User: The target is a winged helix-turn-helix transcriptional regulator from Rossellomorea marisflavi.

Target sequence: MLATVATINAKRVSSCLKTLGDPTRMLMMKLLSSDDYCVCQFVDMFDMSQPSISQHLKKLKIADYVNEERRGQWRYFSLNTECPEHELIQQILQQIPDSDEVLQQLRCRGENATC

Starting nanobody, numbered sequentially along its chain: DVQLVESGGGLVQPGGSLRLSCAASGFTSSLHSMGWFRQAPGKEREFIGGINLGNGRTYYAVSVKGRFTISRDNSKNTLYLQMNSLRPEDTAVYYCAAWQRGGILRHGIGYYWGQGTLVTVSS

Backbone model:
């Protein structure tokens, strides 16, 4: 049996807060907490260029907060529930209610997006 | 700045229809999108649908999809919400909202609200 104990410290907490201290990446993480999304859905949701979206996702991937999986020509992202900061991230994301008006619009756009 | 004024609210019976209008004025050329929210008594405000002003694409929340239609006139200054097959649970104050490119992420900056118009669906 392998038990993974999430051990974080002030430096890791600070780094997590700095990485999530961007409204786009914070909302990306909140969106990913309930569903998987591809790059084109994020482009439609945020109305940002694909290079800009990819740069944000790259920062999240380098921090190990998200996983990337290829499904044909599309790259899908999901939360990494096994990273040490997972519980911290969930506590942060819980401060954004599902009724948040920006979040509601993003989800609606994502569901209507055409890749 | 942008000013939004809703009109067209009122009392309607279940199964009925109503058309709301939202007149936009001011610096409207900077707007990227417009949409509708509603807030029922004792409930949190709910997004119901929107339109991208550049390409005309509309999108709808599941709760209203197929019953509500968003459109605008060619002047691009008036947004409409056609509500069909109304139900008692559609009773709410309906708000028009508009935002500039990036405004959705900067809530409060480049993001504008109307005053609301009351829709009551009652037998």
């Amino acid at each position: 049996m392998l038990a993974t104990v999430a051990t974080i410290n002030a430096k890791r907490v600070s780094s997590c807060l700095k990485t999530l201290g961007d409204p786009t990446r914070m909302l990306m993480m909140k969106l990913l907490s309930s569903d998987d999304y591809c790059v084109c859905q994020f482009v439609d949701m945020f109305d940002m260029s694909q290079p800009s979206i990819s740069q944000h996702l790259k920062k999240l991937k380098i921090a190990d907060y998200v996983n990337e999986e290829r499904r044909g020509q599309w790259r899908y992202f999901s939360l990494n529930t096994e990273c040490p900061e997972h519980e911290l991230i969930q506590q942060i994301l819980q401060q954004i209610p599902d009724s948040d008006e920006v979040l509601q619009q993003l989800r609606c756009r994502g569901e209507n997006a055409t890749c | 700045d942008v000013q939004l004024v809703e009109s067209g609210g009122g009392l309607v019976q279940p199964g009925g229809s109503l058309r709301l209008s939202c007149a936009a004025s001011g610096f409207t050329s900077s707007l990227h999108s417009m949409g509708w929210f509603r807030q029922a008594p004792g409930k949190e405000r709910e997004f119901i649908g929107g339109i991208n002003l550049g390409n005309g694409r509309t999108y709808y929340a599941v709760s209203v999809k197929g019953r509500f239609t968003i459109s605008r006139d060619n002047s691009k200054n008036t947004l409409y919400l056609q509500m069909n097959s109304l139900r008692p649970e559609d009773t709410a104050v309906y708000y028009c909202a508009a935002w500039q490119r990036g405004g959705i992420l900067r809530h409060g900056i480049g993001y504008y609200w109307g005053q609301g118009t009351l829709v009551t669906v009652s037998s």

The structures and binding effects here are all model predictions, so experiments might show something different.

The first variant is I104->G, in the binder's CDR3, where isoleucine rests against target V102 and Q105. Is the predicted effect on affinity positive, negative, or null?

Reply: Strongly negative, and the variant has no reliable predicted placement on the target. Glycine removes the hydrophobic side chain and may also loosen the loop. The starting design remains the template, the best so far and the basis for the next swap.

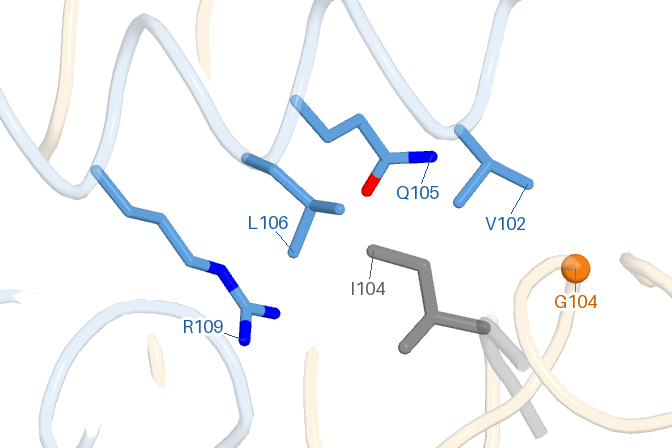
I104->G laid onto the template's pose, with the old side chain in gray, the new residue in orange, and target V102, Q105, L106 and R109 in blue. Dashes in these pictures mark polar contacts in a single prediction; a bond that most other predictions lack is treated as absent in the text.

User: Binder Y59, in CDR2, lies against target C108, R109 and N112 and hydrogen-bonds to R109. Does Y59->F reduce affinity?

Reply: Yes, predicted affinity decreases, and the bound arrangement becomes uncertain. Phenylalanine keeps the ring but lacks the hydroxyl, which suggests that hydrogen bonding matters here. The template keeps Y59.

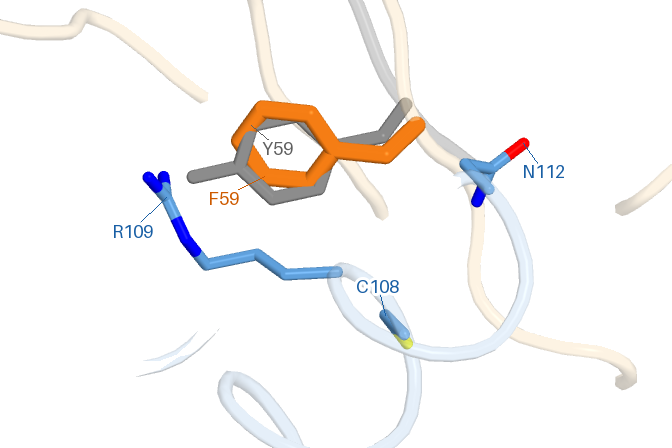
Y59->F, with target C108, R109 and N112.

User: In CDR3, I104 touches target V102 and Q105, and L105 touches target F46. Does I104->P with L105->D reduce binding?

Reply: Yes, it sharply reduces predicted binding, leaving no dependable pose. Proline may distort the loop, and aspartate brings a charge to a hydrophobic patch, but their effects cannot be separated. Neither is kept.

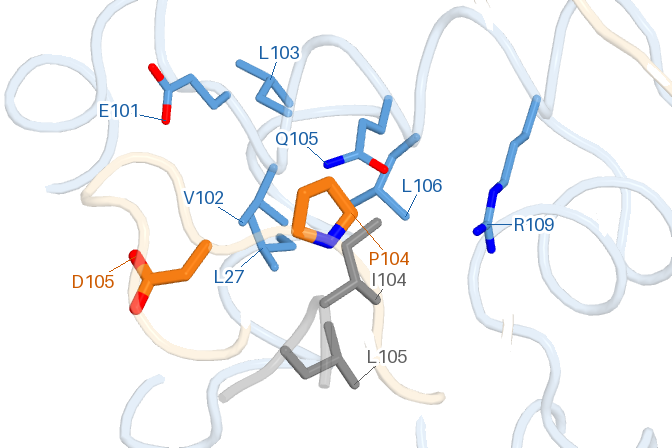
I104->P and L105->D laid onto the template's pose, with target L27, E101, V102, L103, Q105, L106 and R109.

User: Gain, loss or no change from Y59->L, which replaces the ring beside target C108, R109 and N112?

Reply: A large predicted loss, with no clear docking position. Leucine fares worse than phenylalanine, so the flat ring probably contributes as well as the hydroxyl. The template stands.

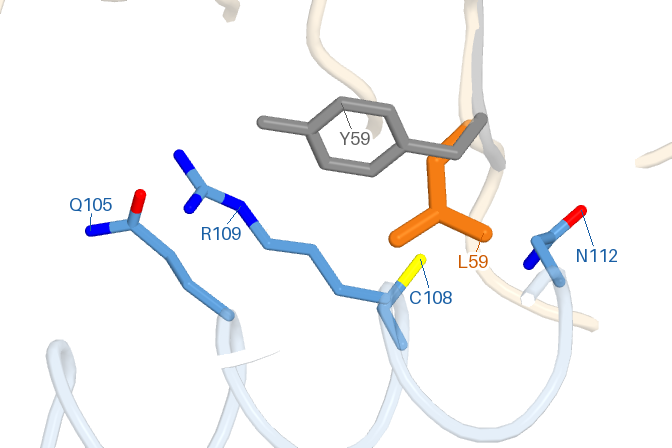
Y59->L laid onto the template's pose, with target Q105, C108, R109 and N112.

User: Binder H107, in CDR3, only grazes target V102. What is the predicted binding consequence of H107->F?

Reply: Improvement. Phenylalanine settles against target P23 and V102, two nonpolar residues that probably suit its ring better than the more polar histidine. The F107 variant becomes the template.

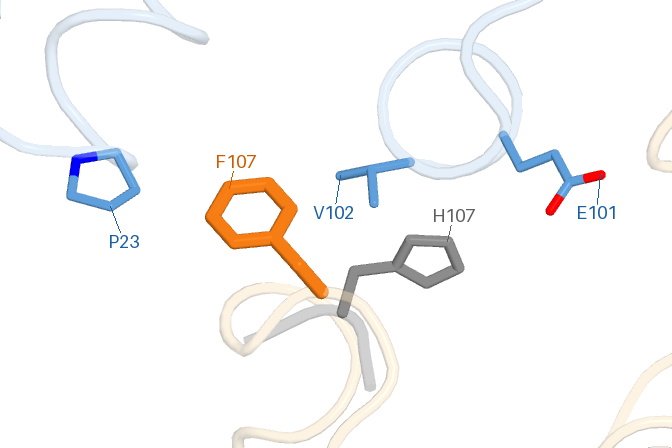
H107->F, with target P23, E101 and V102.

User: Binder R57, in CDR2, forms a salt bridge with target D44. Is the effect of R57->G on affinity positive, negative, or null?

Reply: Negative, as modelled. Glycine makes no lasting contact with the target. In the binder's framework, F37 also loses target Q105, and R45 and F47 lose their backbone hydrogen bonds to target Q104, although binder I104 picks up target L106. The salt bridge may help hold the whole binder in position, and R57 stays.

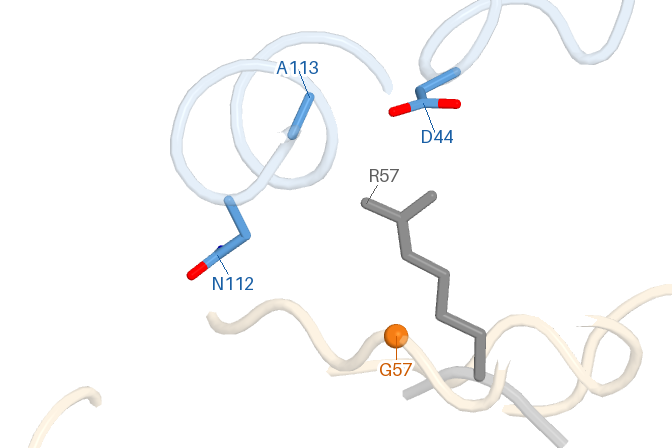
R57->G, with target D44, N112 and A113.

User: Binder Y59 meets target C108, R109 and N112, while F107 meets target P23 and V102. Does Y59->M with F107->I reduce affinity?

Reply: Yes, computed affinity falls steeply, and the complex is too uncertain to read contacts from. Both swaps remove an aromatic ring, so either could spoil the fit. The template is unchanged.

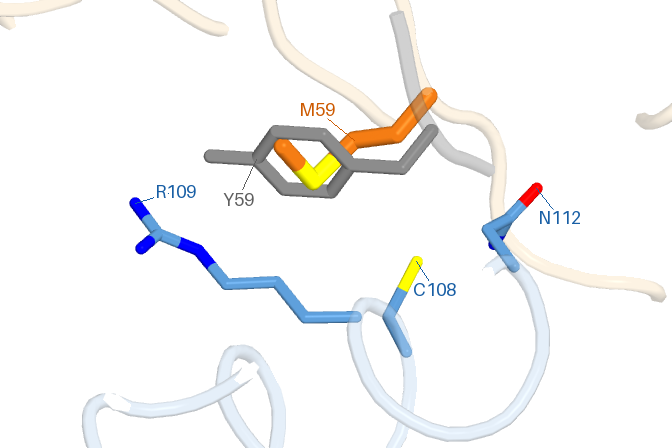
Y59->M, with target C108, R109 and N112.

User: H32, in CDR1, touches and hydrogen-bonds to target D47, and W99, in CDR3, leans on target Q105. Does H32->Y with W99->R reduce binding?

Reply: Yes, predicted binding is far weaker, with no settled pose. Tyrosine may be too long to preserve the bond to D47, and arginine replaces a broad ring with a positive charge near target R109. Either could be responsible, and both are dropped.

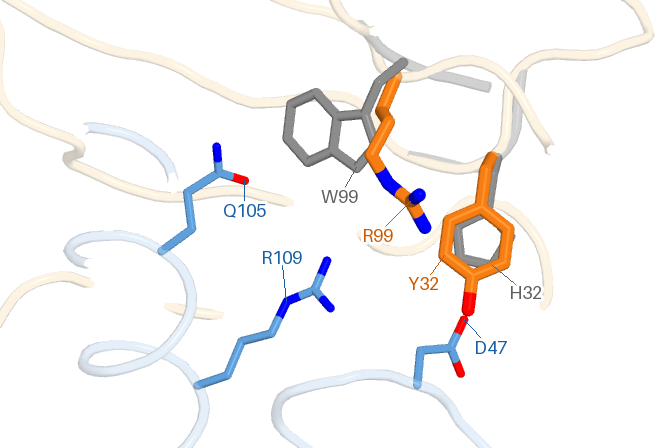
H32->Y and W99->R laid onto the template's pose, with target D47, Q105 and R109.

User: Y59->Q with W99->N replaces the binder's tyrosine at target C108, R109 and N112 and its tryptophan at target Q105. Gain, loss or no change?

Reply: A heavy loss in predicted binding, without a trustworthy bound structure. Amides can form hydrogen bonds but offer less packing surface than rings, which may be the problem. This pair does not show what W99 contributes alone. The template keeps both rings.

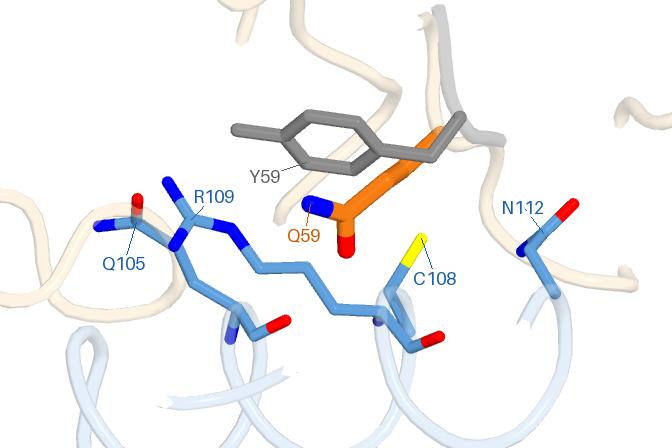
Y59->Q from the paired variant, laid onto the template's pose, with target Q105, C108, R109 and N112.

User: Y59->E puts an acid in place of the tyrosine that hydrogen-bonds to target R109. What verdict describes the expected effect on binding?

Reply: Decline. It is a large one, and the binder has no well-defined placement. Glutamate could in principle pair with R109, but its charge apparently cannot make up for the missing ring. Y59 stays.

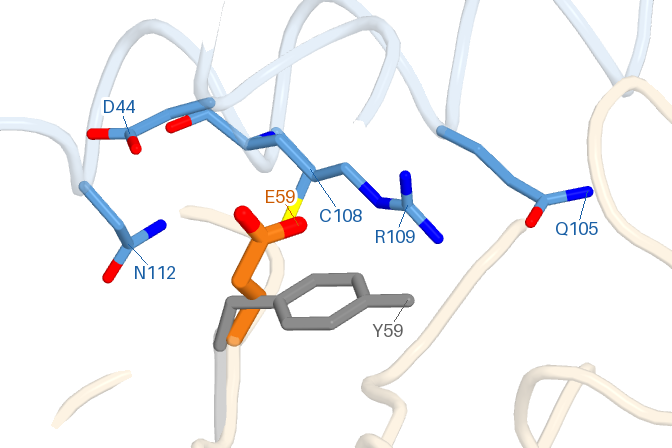
Y59->E laid onto the template's pose, with target D44, Q105, C108, R109 and N112.

User: Take Y59->Q alone, at the same spot against target C108, R109 and N112. Is its effect on affinity positive, negative, or null?

Reply: Strongly negative in the prediction, again without a reliable pose. This swap is damaging even with W99 intact. Since glutamine is neutral, the missing ring is a likelier common cause than charge for the glutamate and glutamine results. The template holds.

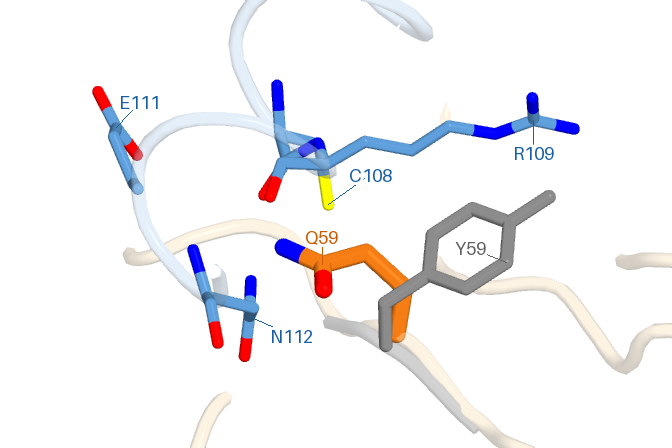
Y59->Q laid onto the template's pose, with target C108, R109, E111 and N112.

User: Binder F107 sits against target P23 and V102. Does F107->L reduce affinity?

Reply: Yes, modelled affinity drops greatly, and no convincing complex emerges. Leucine is also hydrophobic, so the size or flat shape of the ring seems to matter. F107 is retained.

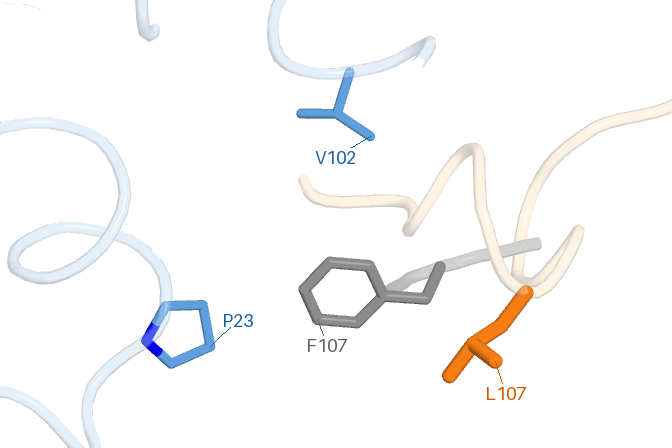
F107->L laid onto the template's pose, with target P23 and V102.

User: In CDR2, R57 pairs with target D44, and Y59 contacts target C108, R109 and N112. Does R57->H with Y59->H reduce binding?

Reply: Yes, it reduces predicted binding by a wide margin, leaving the new contacts unresolved. Histidine is shorter than either residue and mostly uncharged, so it probably reproduces neither the salt bridge nor the tyrosine's reach. The share of each swap is unknown, and neither carries forward.

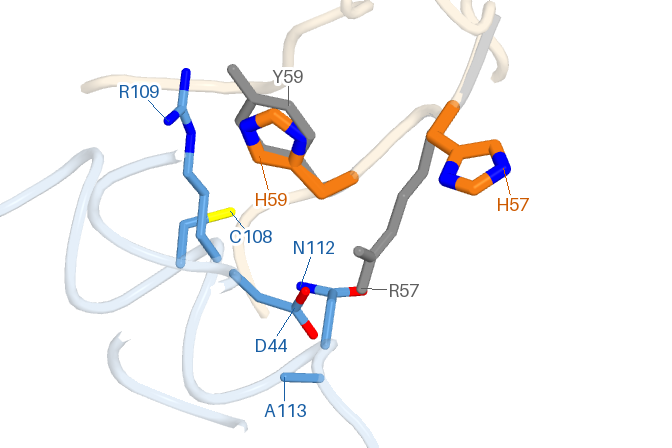
R57->H and Y59->H laid onto the template's pose, with target D44, C108, R109, N112 and A113.

User: Binder Y111, in CDR3, hydrogen-bonds to target Q105, as Y59 does to target R109. Gain, loss or no change from Y59->L with Y111->F?

Reply: A large computed loss, with the binder's position in doubt. Y59->L is already very harmful alone on the earlier template, so this says little about the hydroxyl of Y111. Both tyrosines stay.

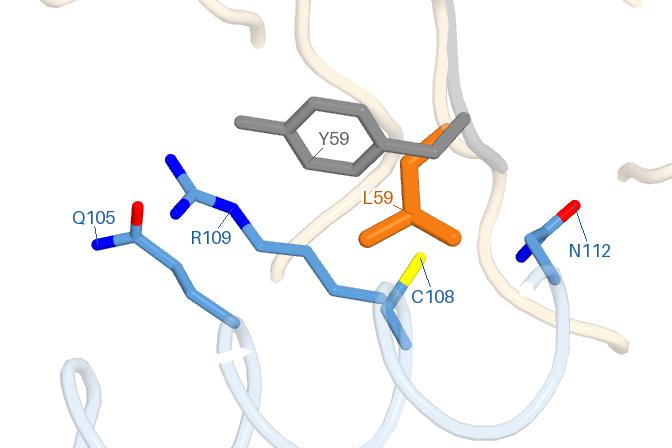
Y59->L from the paired variant, laid onto the template's pose, with target Q105, C108, R109 and N112.

User: S33, in CDR1, just brushes target R109, and L105, in CDR3, rests on target F46. How does S33->G with L105->W affect predicted binding?

Reply: Improvement. The gain is large. Binder W105 spans target L27, F46 and V102, while G33 has no persistent contact. Binder Y59 gains a hydrogen bond to target Q105, and Y111 now lies against target E101 and hydrogen-bonds to its backbone. The framework gives up the F37 contact with target Q105, the E44 hydrogen bond to target S99 and the R45 salt bridge with target E101.

Tryptophan plausibly fills the hydrophobic patch more completely, and glycine may give the loops room to adjust, but neither swap is tested alone. Both enter the template.

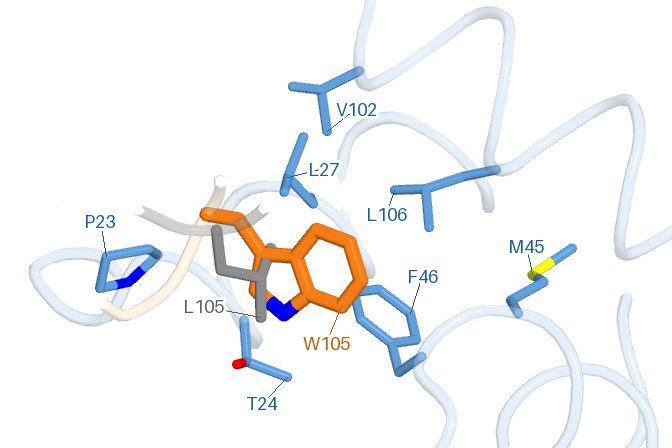
L105->W, with target P23, T24, L27, M45, F46, V102 and L106.

User: Binder R106, in CDR3, makes only glancing contact with target T24 and M48. Is the effect of R106->P on affinity positive, negative, or null?

Reply: Negative, by prediction. Proline has no stable contact with the target, though binder E44 regains its hydrogen bond to target S99 and binder N52 forms one to target D47. The contacts do not explain the decline, but proline may strain the loop next to W105. The template keeps R106.

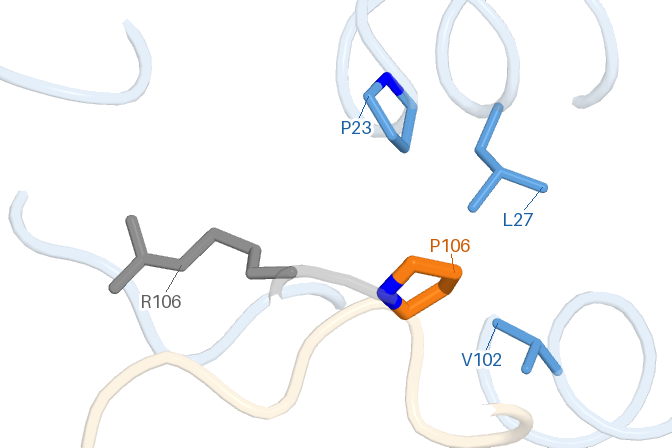
R106->P, with the template laid onto the variant's pose, beside target P23, L27 and V102.

User: Binder Y111 now lies across target E101, V102 and Q105, hydrogen-bonding to Q105 and the backbone of E101. Does Y111->R reduce affinity?

Reply: Yes, predicted affinity decreases sharply. Arginine keeps only the hydrogen bond to Q105, and binder W105 loses target L27. The framework's E44 bond to target S99 and R45 salt bridge with target E101 return, but apparently cannot replace the tyrosine's packing and backbone bond. Y111 stays.

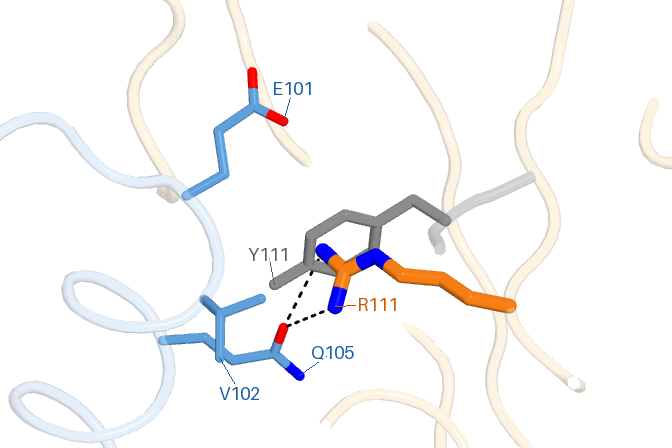
Y111->R, with target E101, V102 and Q105.

User: Which design ranks highest overall?

Reply: The one carrying S33->G, L105->W and H107->F, which is predicted to bind far better than the start and has a well-defined modelled interface.

Its sequence: DVQLVESGGGLVQPGGSLRLSCAASGFTSSLHGMGWFRQAPGKEREFIGGINLGNGRTYYAVSVKGRFTISRDNSKNTLYLQMNSLRPEDTAVYYCAAWQRGGIWRFGIGYYWGQGTLVTVSS

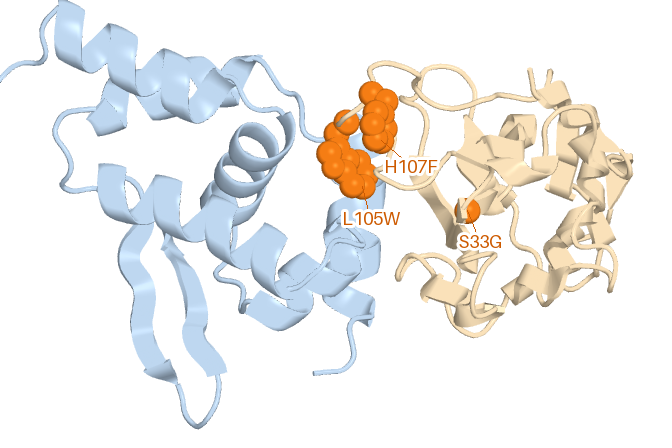
The whole final complex, with the target in pale blue, the binder in pale orange and the side chains that differ from the start as orange spheres.

User: What does this target want from a binder?

Reply: The predictions favor large hydrophobic side chains in CDR3, facing the patch formed by target P23, L27, F46 and V102. That means isoleucine at binder position 104, tryptophan at 105 (tested only alongside G33) and phenylalanine at 107, although F107 is not among the final complex's main contacts.

Along the target helix from E101 to N112, they favor tyrosines at binder positions 59 and 111, which combine flat packing surfaces with hydrogen bonds, both to target Q105 in the final design. Binder W99 and the framework's F37, F47 and W113 line the same helix, though none is tested alone. The target's acidic residues take complementary partners: binder R57 at D44, and binder H32 and R101 at D47.

The predictions argue against nonaromatic replacements at binder positions 59, 107 and 111, removing the hydroxyl of Y59, glycine at 57 or 104, and proline at 106. Polar framework contacts to target S99 and E101 appear dispensable, and are not worth recovering at the cost of CDR3's fit.